The target is a heavy-metal-associated protein from Halomicrobium, or possibly one domain of it.

Target sequence: MSKFIIDVDGMVCRNCEEMVEEEIANQCCIETVAADAPADEVAVAGPVSAIESVVETIESLGYTVED

The binder is a nanobody, numbered sequentially along its chain rather than by an antibody scheme.

Starting sequence: QVQLVESGGGSVQAGGSLRLSCAASGRTSDIVQVAWFRQAPGKERENVAVINFNIDKAYYAESVKGRFTISRDNAKNTVYLQMNSLKPEDTAVYYCAANTKERDSDGSYKNVYYWGQGTQVTVSS

Predicted complex (target, then binder):
Amino acid sequence: MSKFIIDVDGMVCRNCEEMVEEEIANQCCIETVAADAPADEVAVAGPVSAIESVVETIESLGYTVED
Amino acid sequence: QVQLVESGGGSVQAGGSLRLSCAASGRTSDIVQVAWFRQAPGKERENVAVINFNIDKAYYAESVKGRFTISRDNAKNTVYLQMNSLKPEDTAVYYCAANTKERDSDGSYKNVYYWGQGTQVTVSS
């Protein structure tokens, strides 16, 4: 299992963090997820193969994943 | 650009109800999410509810769960906050905010928040 940090624009509150965390946690094979709106970051523990689907989930919510 | 106009604030007794409205105009198709915030005197602004337009789901602060409901009417470009079982600690200025996904001049996307003017809610004991 790997840990990775995704830079995310558009989260401004605790409820935004909870929404992102819930939608990512519903995916297969995610061990942990923590969204940090003040830091504009989503931290994920899981297989590297999950990175693309995590990014797609975040963008489907209308937030912007930054490189 | 998006403009938001709030309405429905006022004074009520504890246990009462109010419905706030947030009417959006302008480039409303860019809106991906709407949130209600409140700020009581001497306190930091807090988010009370969010509705995400892309997944059509709502999320609530623990202090308002079961009492407040956020909803939208796409035909009117309006988001509502139904506030039931009001308590004196709900007294605050309530603001709606719209998160839009906008394309910058360089072709990249960013999220921009637009805010309403605020509407006062006062709950008497």

The site on the target spans helical residues (Arg14, Asn15, Cys16, Glu18, Met19, Glu22, Glu23, Ser60, Leu61), loop residues (Gly10, Val12, Cys13, Gly62, Tyr63) and strand residues (Asp9, Thr64). None of these binders has been made or tested, so all structures and outcomes are computed. Each candidate is built from the running best, initially the starting design, and compared with it.

## Candidate 1

Does Q33W + K101Y make the binder stick better to the target?

Result: No, predicted binding is far worse. In the starting design, CDR1's Gln33 packs against and hydrogen-bonds to target Tyr63, while CDR3's Lys101 bonds to that residue's backbone. With two aromatics in their place, no reliable binding arrangement emerges. Crowding is a possible cause.

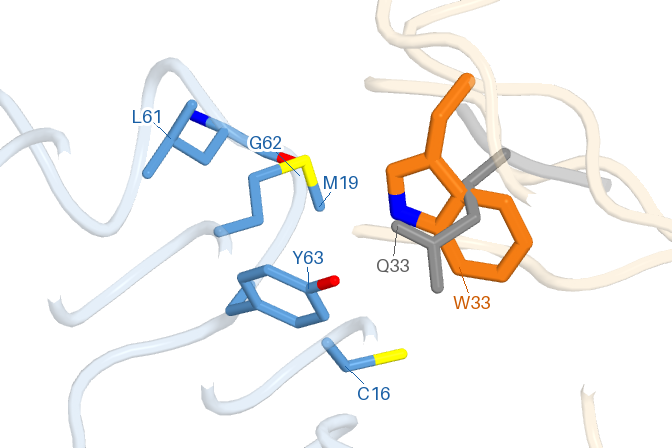
Q33W, with the old side chain gray, the new one orange and target residues, including Leu61, Gly62 and Tyr63, blue. Only one of the repeated predictions is pictured each time, with dashes for its possible hydrogen bonds; some don't hold up in repeat predictions, and the text doesn't count them.

## Candidate 2

N99L + K101L: keep or toss?

Result: Keep; predicted binding improves, giving a new running best. In CDR3, Asn99's hydrogen bond to the backbone of target Gly10 gives way to Leu99 resting against Gly10 and Tyr63. Leu101 loses the lysine's backbone bond and only grazes target Gly62 and Thr64. Covering the tyrosine with a nonpolar side chain may outweigh the lost bonds, though this pair cannot show which replacement matters.

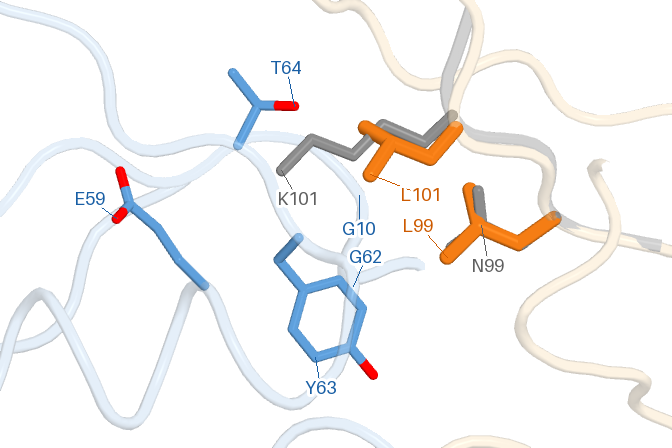
K101L + N99L near target Gly10, Gly62, Tyr63 and Thr64.

## Candidate 3

Is the N54M variant a stronger binder than the running best, or a weaker one?

Result: Neither; it is predicted to bind about equally. In CDR2, Asn54 hydrogen-bonds to the backbone of target Ser60, whereas methionine lies against target Leu61. The trade appears even, and Asn54 stays for now.

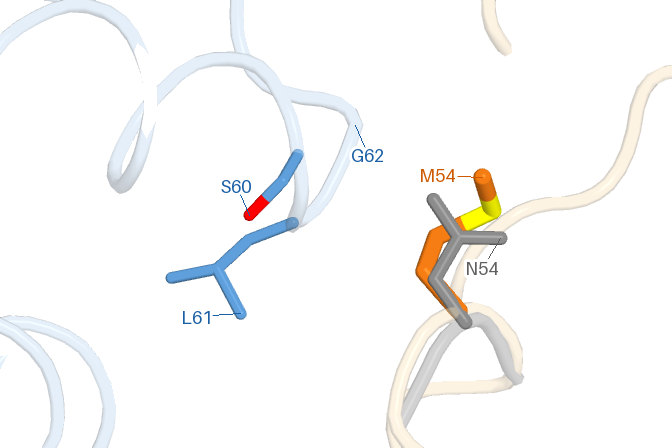
N54M beside target Ser60, Leu61 and Gly62.

## Candidate 4

Does V50A + N52Y + Y109F improve the binder's hold?

Result: No, predicted binding falls sharply. In the running best, CDR2's Val50 touches target Asn15, and Asn52 sits against target Met19 while bonding to the Leu61 backbone. CDR3's Tyr109 only brushes target Thr64. The variant cannot be placed with confidence, so its contacts offer no explanation.

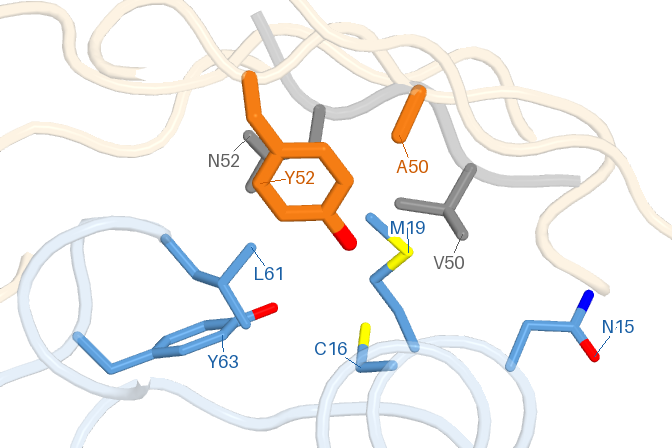
N52Y + V50A near target Asn15, Met19 and Leu61.

## Candidate 5

Should N52L + Y59T + K110L be kept or tossed?

Result: Toss; binding is predicted to be much worse, again without a dependable model of the complex. Leucine cannot make Asn52's side-chain bond to target Leu61. Threonine is much shorter than CDR2's Tyr59, which covers target Asn15, Glu18, Met19 and Glu22. CDR3's Lys110 has little contact to lose. Both candidates replacing Asn52 do badly, suggesting that it matters, but neither isolates it.

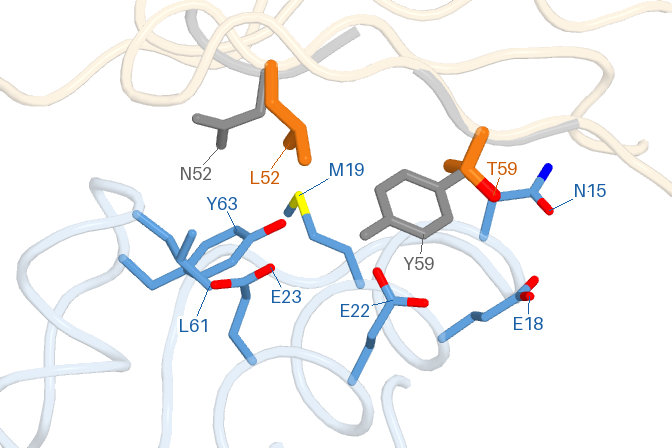
Y59T + N52L, laid onto the earlier design's pose, near target Asn15, Met19, Glu22 and Leu61.

## Candidate 6

Does V50S + Y59F + L99R give a stronger binder or a weaker one?

Result: A far weaker one, by prediction. Ser50 scarcely reaches target Asn15. Phe59, lacking tyrosine's hydroxyl, loses the hydrogen bond to target Glu22 and touches only Asn15 and Met19. Arg99 keeps leucine's contacts and adds bonds to the target backbone at Leu61 and Gly62, but binder Asn111 loses its backbone bonds at Gly62 and Thr64 while gaining one at Asp9. Thinner packing and a disturbed CDR3 may both contribute.

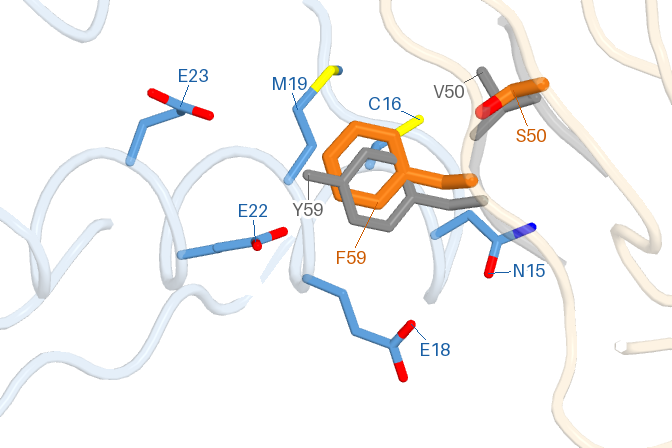
Y59F + V50S facing target Asn15, Glu18, Met19 and Glu22.

## Candidate 7

Does the binder stick better with V50T + L101Y?

Result: No, it is predicted to bind worse. Thr50 keeps valine's contact with target Asn15 and adds hydrogen bonds to it, while the binder's framework Asn47 gains bonds to the target backbone. Tyr101 stays as peripheral as leucine. These contacts do not explain the decline, although buried polar groups must repay the cost of shedding water.

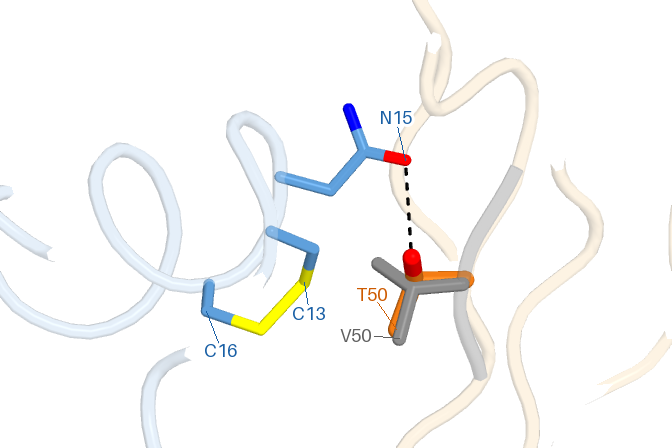
V50T beside target Cys13, Asn15 and Cys16.

## Candidate 8

L99N + Y113D: keep or toss, as far as binding goes?

Result: Toss; modelled binding worsens. Asn99 gives up leucine's packing on target Gly10 and Tyr63. In CDR3, Asp113 still meets target Val12 but loses the tyrosine's bond to the Gly10 backbone. Less nonpolar contact and a new negative charge near an acidic target are both plausible costs.

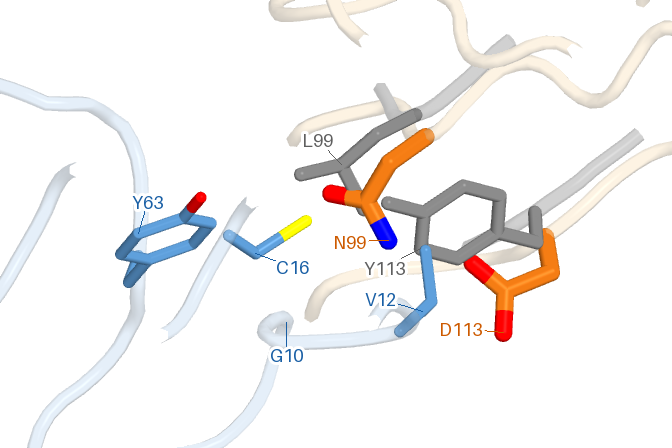
Y113D + L99N near target Gly10, Val12 and Tyr63.

## Candidate 9

Which better describes N54M + Y59I + Y109P: stronger than the running best, or weaker?

Result: Stronger in the prediction, so all three replacements carry forward. Ile59 gives up tyrosine's contact and hydrogen bond with target Glu22 but still covers Asn15, Glu18 and Met19. Pro109 settles against target Thr64, which tyrosine only brushed, and Met54 again meets target Leu61. Since N54M alone changes little, the gain probably involves the other two, perhaps through a closer fit or a stiffer CDR3.

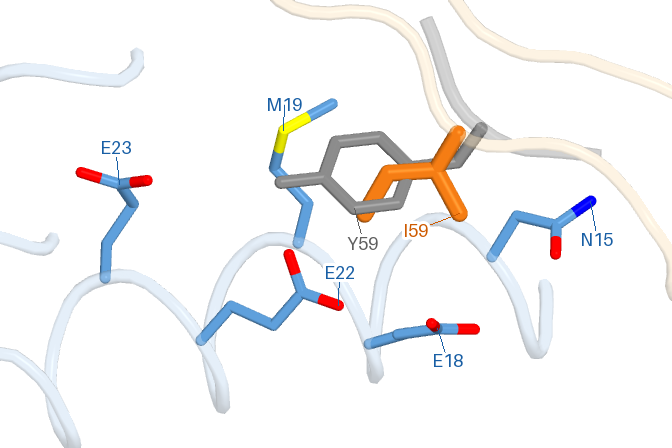
Y59I facing target Asn15, Glu18, Met19 and Glu22.

## Candidate 10

Does I59T + L101I + P109K tighten binding?

Result: No, the computed outcome is far worse. Thr59 gains a bond to the backbone of target Asn15 but leaves Glu18. Ile101 moves into contact with target Gly62, while Lys109 largely loses proline's contact with target Thr64. Undoing the packing at binder positions 59 and 109 may be the cost.

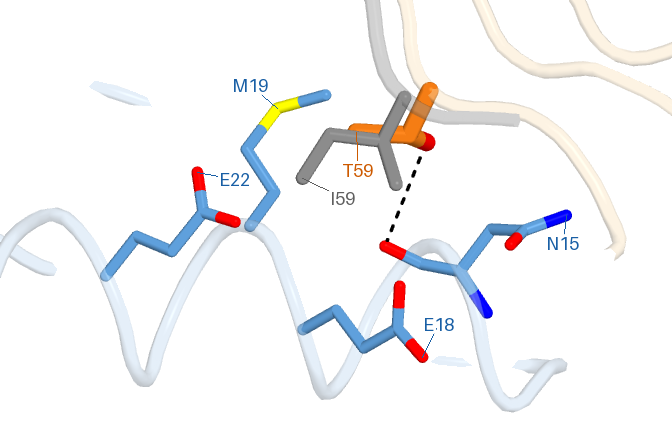
I59T near target Asn15, Glu18 and Met19.

## Candidate 11

V112S: keep or toss?

Result: Either; predicted binding is essentially unaffected. Neither valine nor serine at this CDR3 position makes lasting contact with the target, which probably explains the tolerance. The running best retains valine.

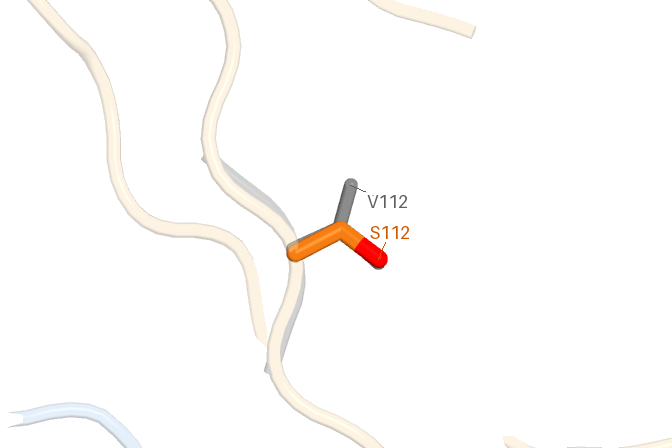
V112S, with no target residue close enough to be drawn.

## Candidate 12

Is Q33Y + V50L + I55D a stronger binder or a weaker one?

Result: A much weaker one in the prediction, with no trustworthy placement on the target. The replacements enlarge Gln33 beside target Tyr63 and Val50 beside target Asn15. They also put an acid in place of CDR2's Ile55, which lies against target Glu23 and Leu61. Crowding and charge repulsion are possible causes that this candidate cannot separate.

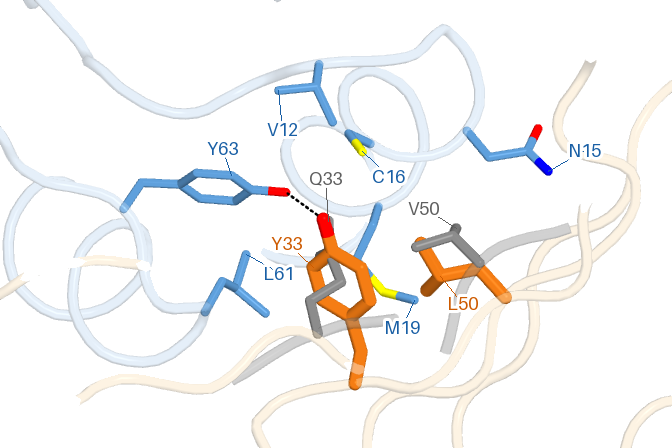
Q33Y + V50L near target Asn15, Met19 and Tyr63.

## Candidate 13

Does K57I help the binder stick to the target?

Result: No, it makes predicted binding worse. CDR2's Lys57 forms salt bridges with target Glu22 and Glu23 and leans on Met19. Isoleucine, shorter and uncharged, only skims Glu23. As the sole replacement, it is good evidence that this acidic patch favors a long, positive partner.

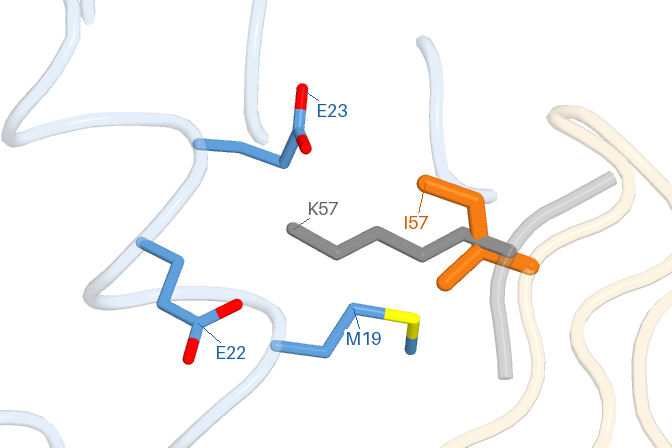
K57I facing target Met19, Glu22 and Glu23.

## Candidate 14

Is I59Y + L99N + P109Y one to keep or to toss?

Result: Toss; expected binding worsens. All three restore starting residues. Tyr59 recovers its hydrogen bond to target Glu22, and Asn99 its bond to the target's Gly10 backbone. However, leucine's contact with target Tyr63 and most of proline's with Thr64 disappear. The recovered bonds seem not to compensate.

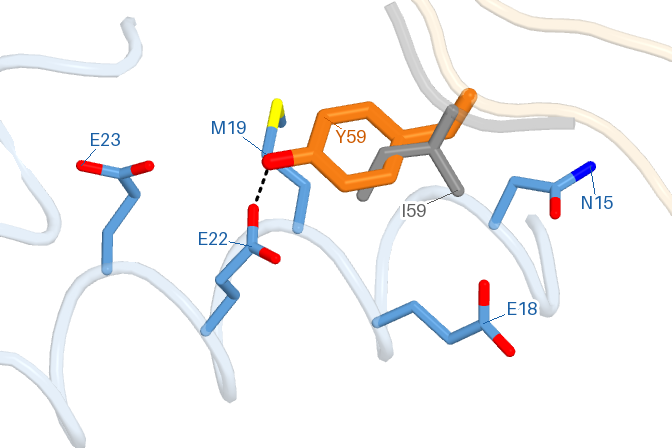
I59Y beside target Asn15, Glu18, Met19 and Glu22.

## Candidate 15

Does V32Y + M54F + L99W make a stronger binder or a weaker one?

Result: A weaker one, as modelled. CDR1's Tyr32 extends valine's contact with target Gly62 to Leu61 and Tyr63, and Phe54 reaches Gly62 as well as Leu61. Trp99 leaves target Tyr63 for Val12, Cys13 and Cys16, and bonds to the Gly10 backbone. Meanwhile, binder Pro109 loses its packing on Thr64, and Asn111 its bond to Gly62. The added bulk may push CDR3 out of place.

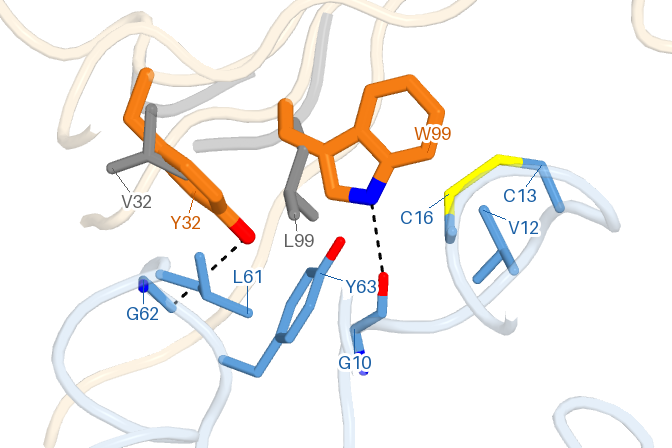
L99W + V32Y near target Gly10, Val12, Cys13, Gly62 and Tyr63.

## Candidate 16

Does Y113I make the binder stick better?

Result: Yes, it improves predicted binding and becomes the running best. Isoleucine loses the tyrosine's bond to the backbone of target Gly10 but stays against Val12. Elsewhere, binder Asn47 gains a bond to the target's Asn15 backbone, and Val50 reaches target Cys13. Those gains also appear in the weaker candidate carrying Asp113, so a compact, nonpolar partner for Val12 is the likelier explanation.

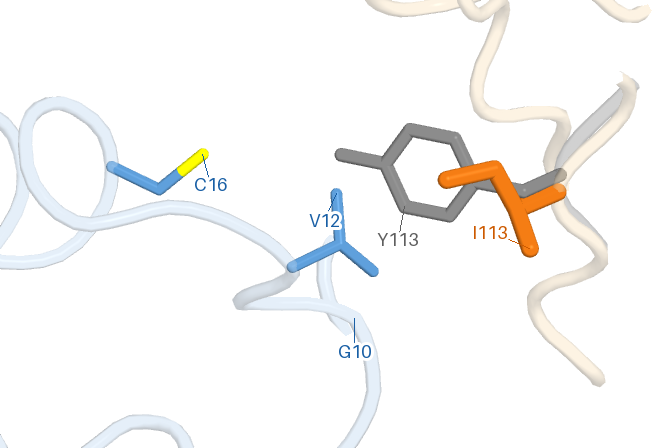
Y113I beside target Gly10, Val12 and Cys16.

## Candidate 17

L99A: keep or toss, binding-wise?

Result: Toss; predicted binding declines. Alanine is too short to maintain leucine's contacts with target Gly10 and Tyr63, and binder Asn111 also slips off target Asp9. This single replacement shows that Leu99 contributes in the model, probably by filling the space between the target's loops.

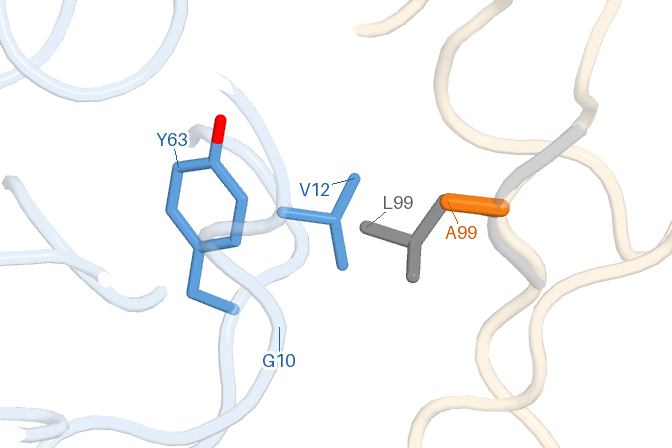
L99A near target Gly10, Val12 and Tyr63.

## Candidate 18

Which better describes V50H + I59H: a stronger binder, or a weaker one?

Result: A far weaker one, according to the prediction. His50 stays on target Asn15 but trades Cys13 for Met19. His59 keeps isoleucine's contacts and adds a hydrogen bond to target Glu22, while binder Lys57 loses its salt bridge to that glutamate. The polar rings may fit poorly, with His59 competing against the lysine.

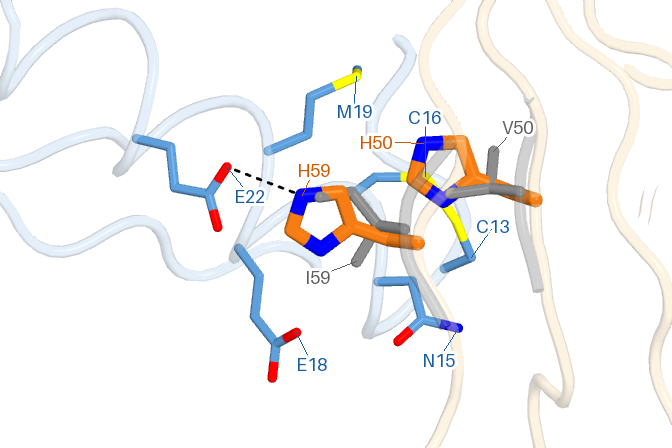
I59H + V50H facing target Cys13, Asn15, Met19 and Glu22.

## What the predictions favor

The best design overall is candidate 16, which carries N54M + Y59I + N99L + K101L + Y109P + Y113I. It is predicted to bind far better than the start, with a confidently modelled interface.

Final sequence: QVQLVESGGGSVQAGGSLRLSCAASGRTSDIVQVAWFRQAPGKERENVAVINFMIDKAIYAESVKGRFTISRDNAKNTVYLQMNSLKPEDTAVYYCAALTLERDSDGSPKNVIYWGQGTQVTVSS

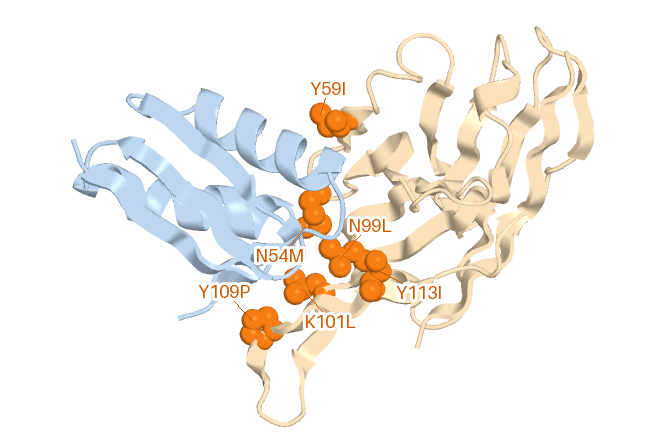
The final complex, with the target pale blue, the binder pale orange and side chains that differ from the start as orange spheres.

The clearest evidence comes from single replacements. The predictions favor lysine at binder position 57 for target Glu22 and Glu23, leucine at 99 against target Gly10 and Tyr63, and isoleucine at 113 against target Val12. Isoleucine at 59, over target Asn15, Glu18 and Met19, and proline at 109 are favored only in combination. Binder position 54 accepts asparagine or methionine, and 112 accepts valine or serine.

Around these, the best design keeps its polar anchors: Gln33 to target Tyr63, Asn47 to Asn15, Asn52 to the Leu61 backbone, and Asn111 to Gly62 and Thr64. Nonpolar support comes from binder Phe37 and Val50 at target Cys13, and Ile55 at target Leu61. Every candidate replacing Gln33, Val50 or Asn52 fares worse, though always alongside other replacements.

The predictions argue against removing the charge at binder position 57 or shrinking Leu99. More tentatively, they discourage large aromatics around target Tyr63, new acidic side chains, and giving up snug nonpolar packing for extra hydrogen bonds.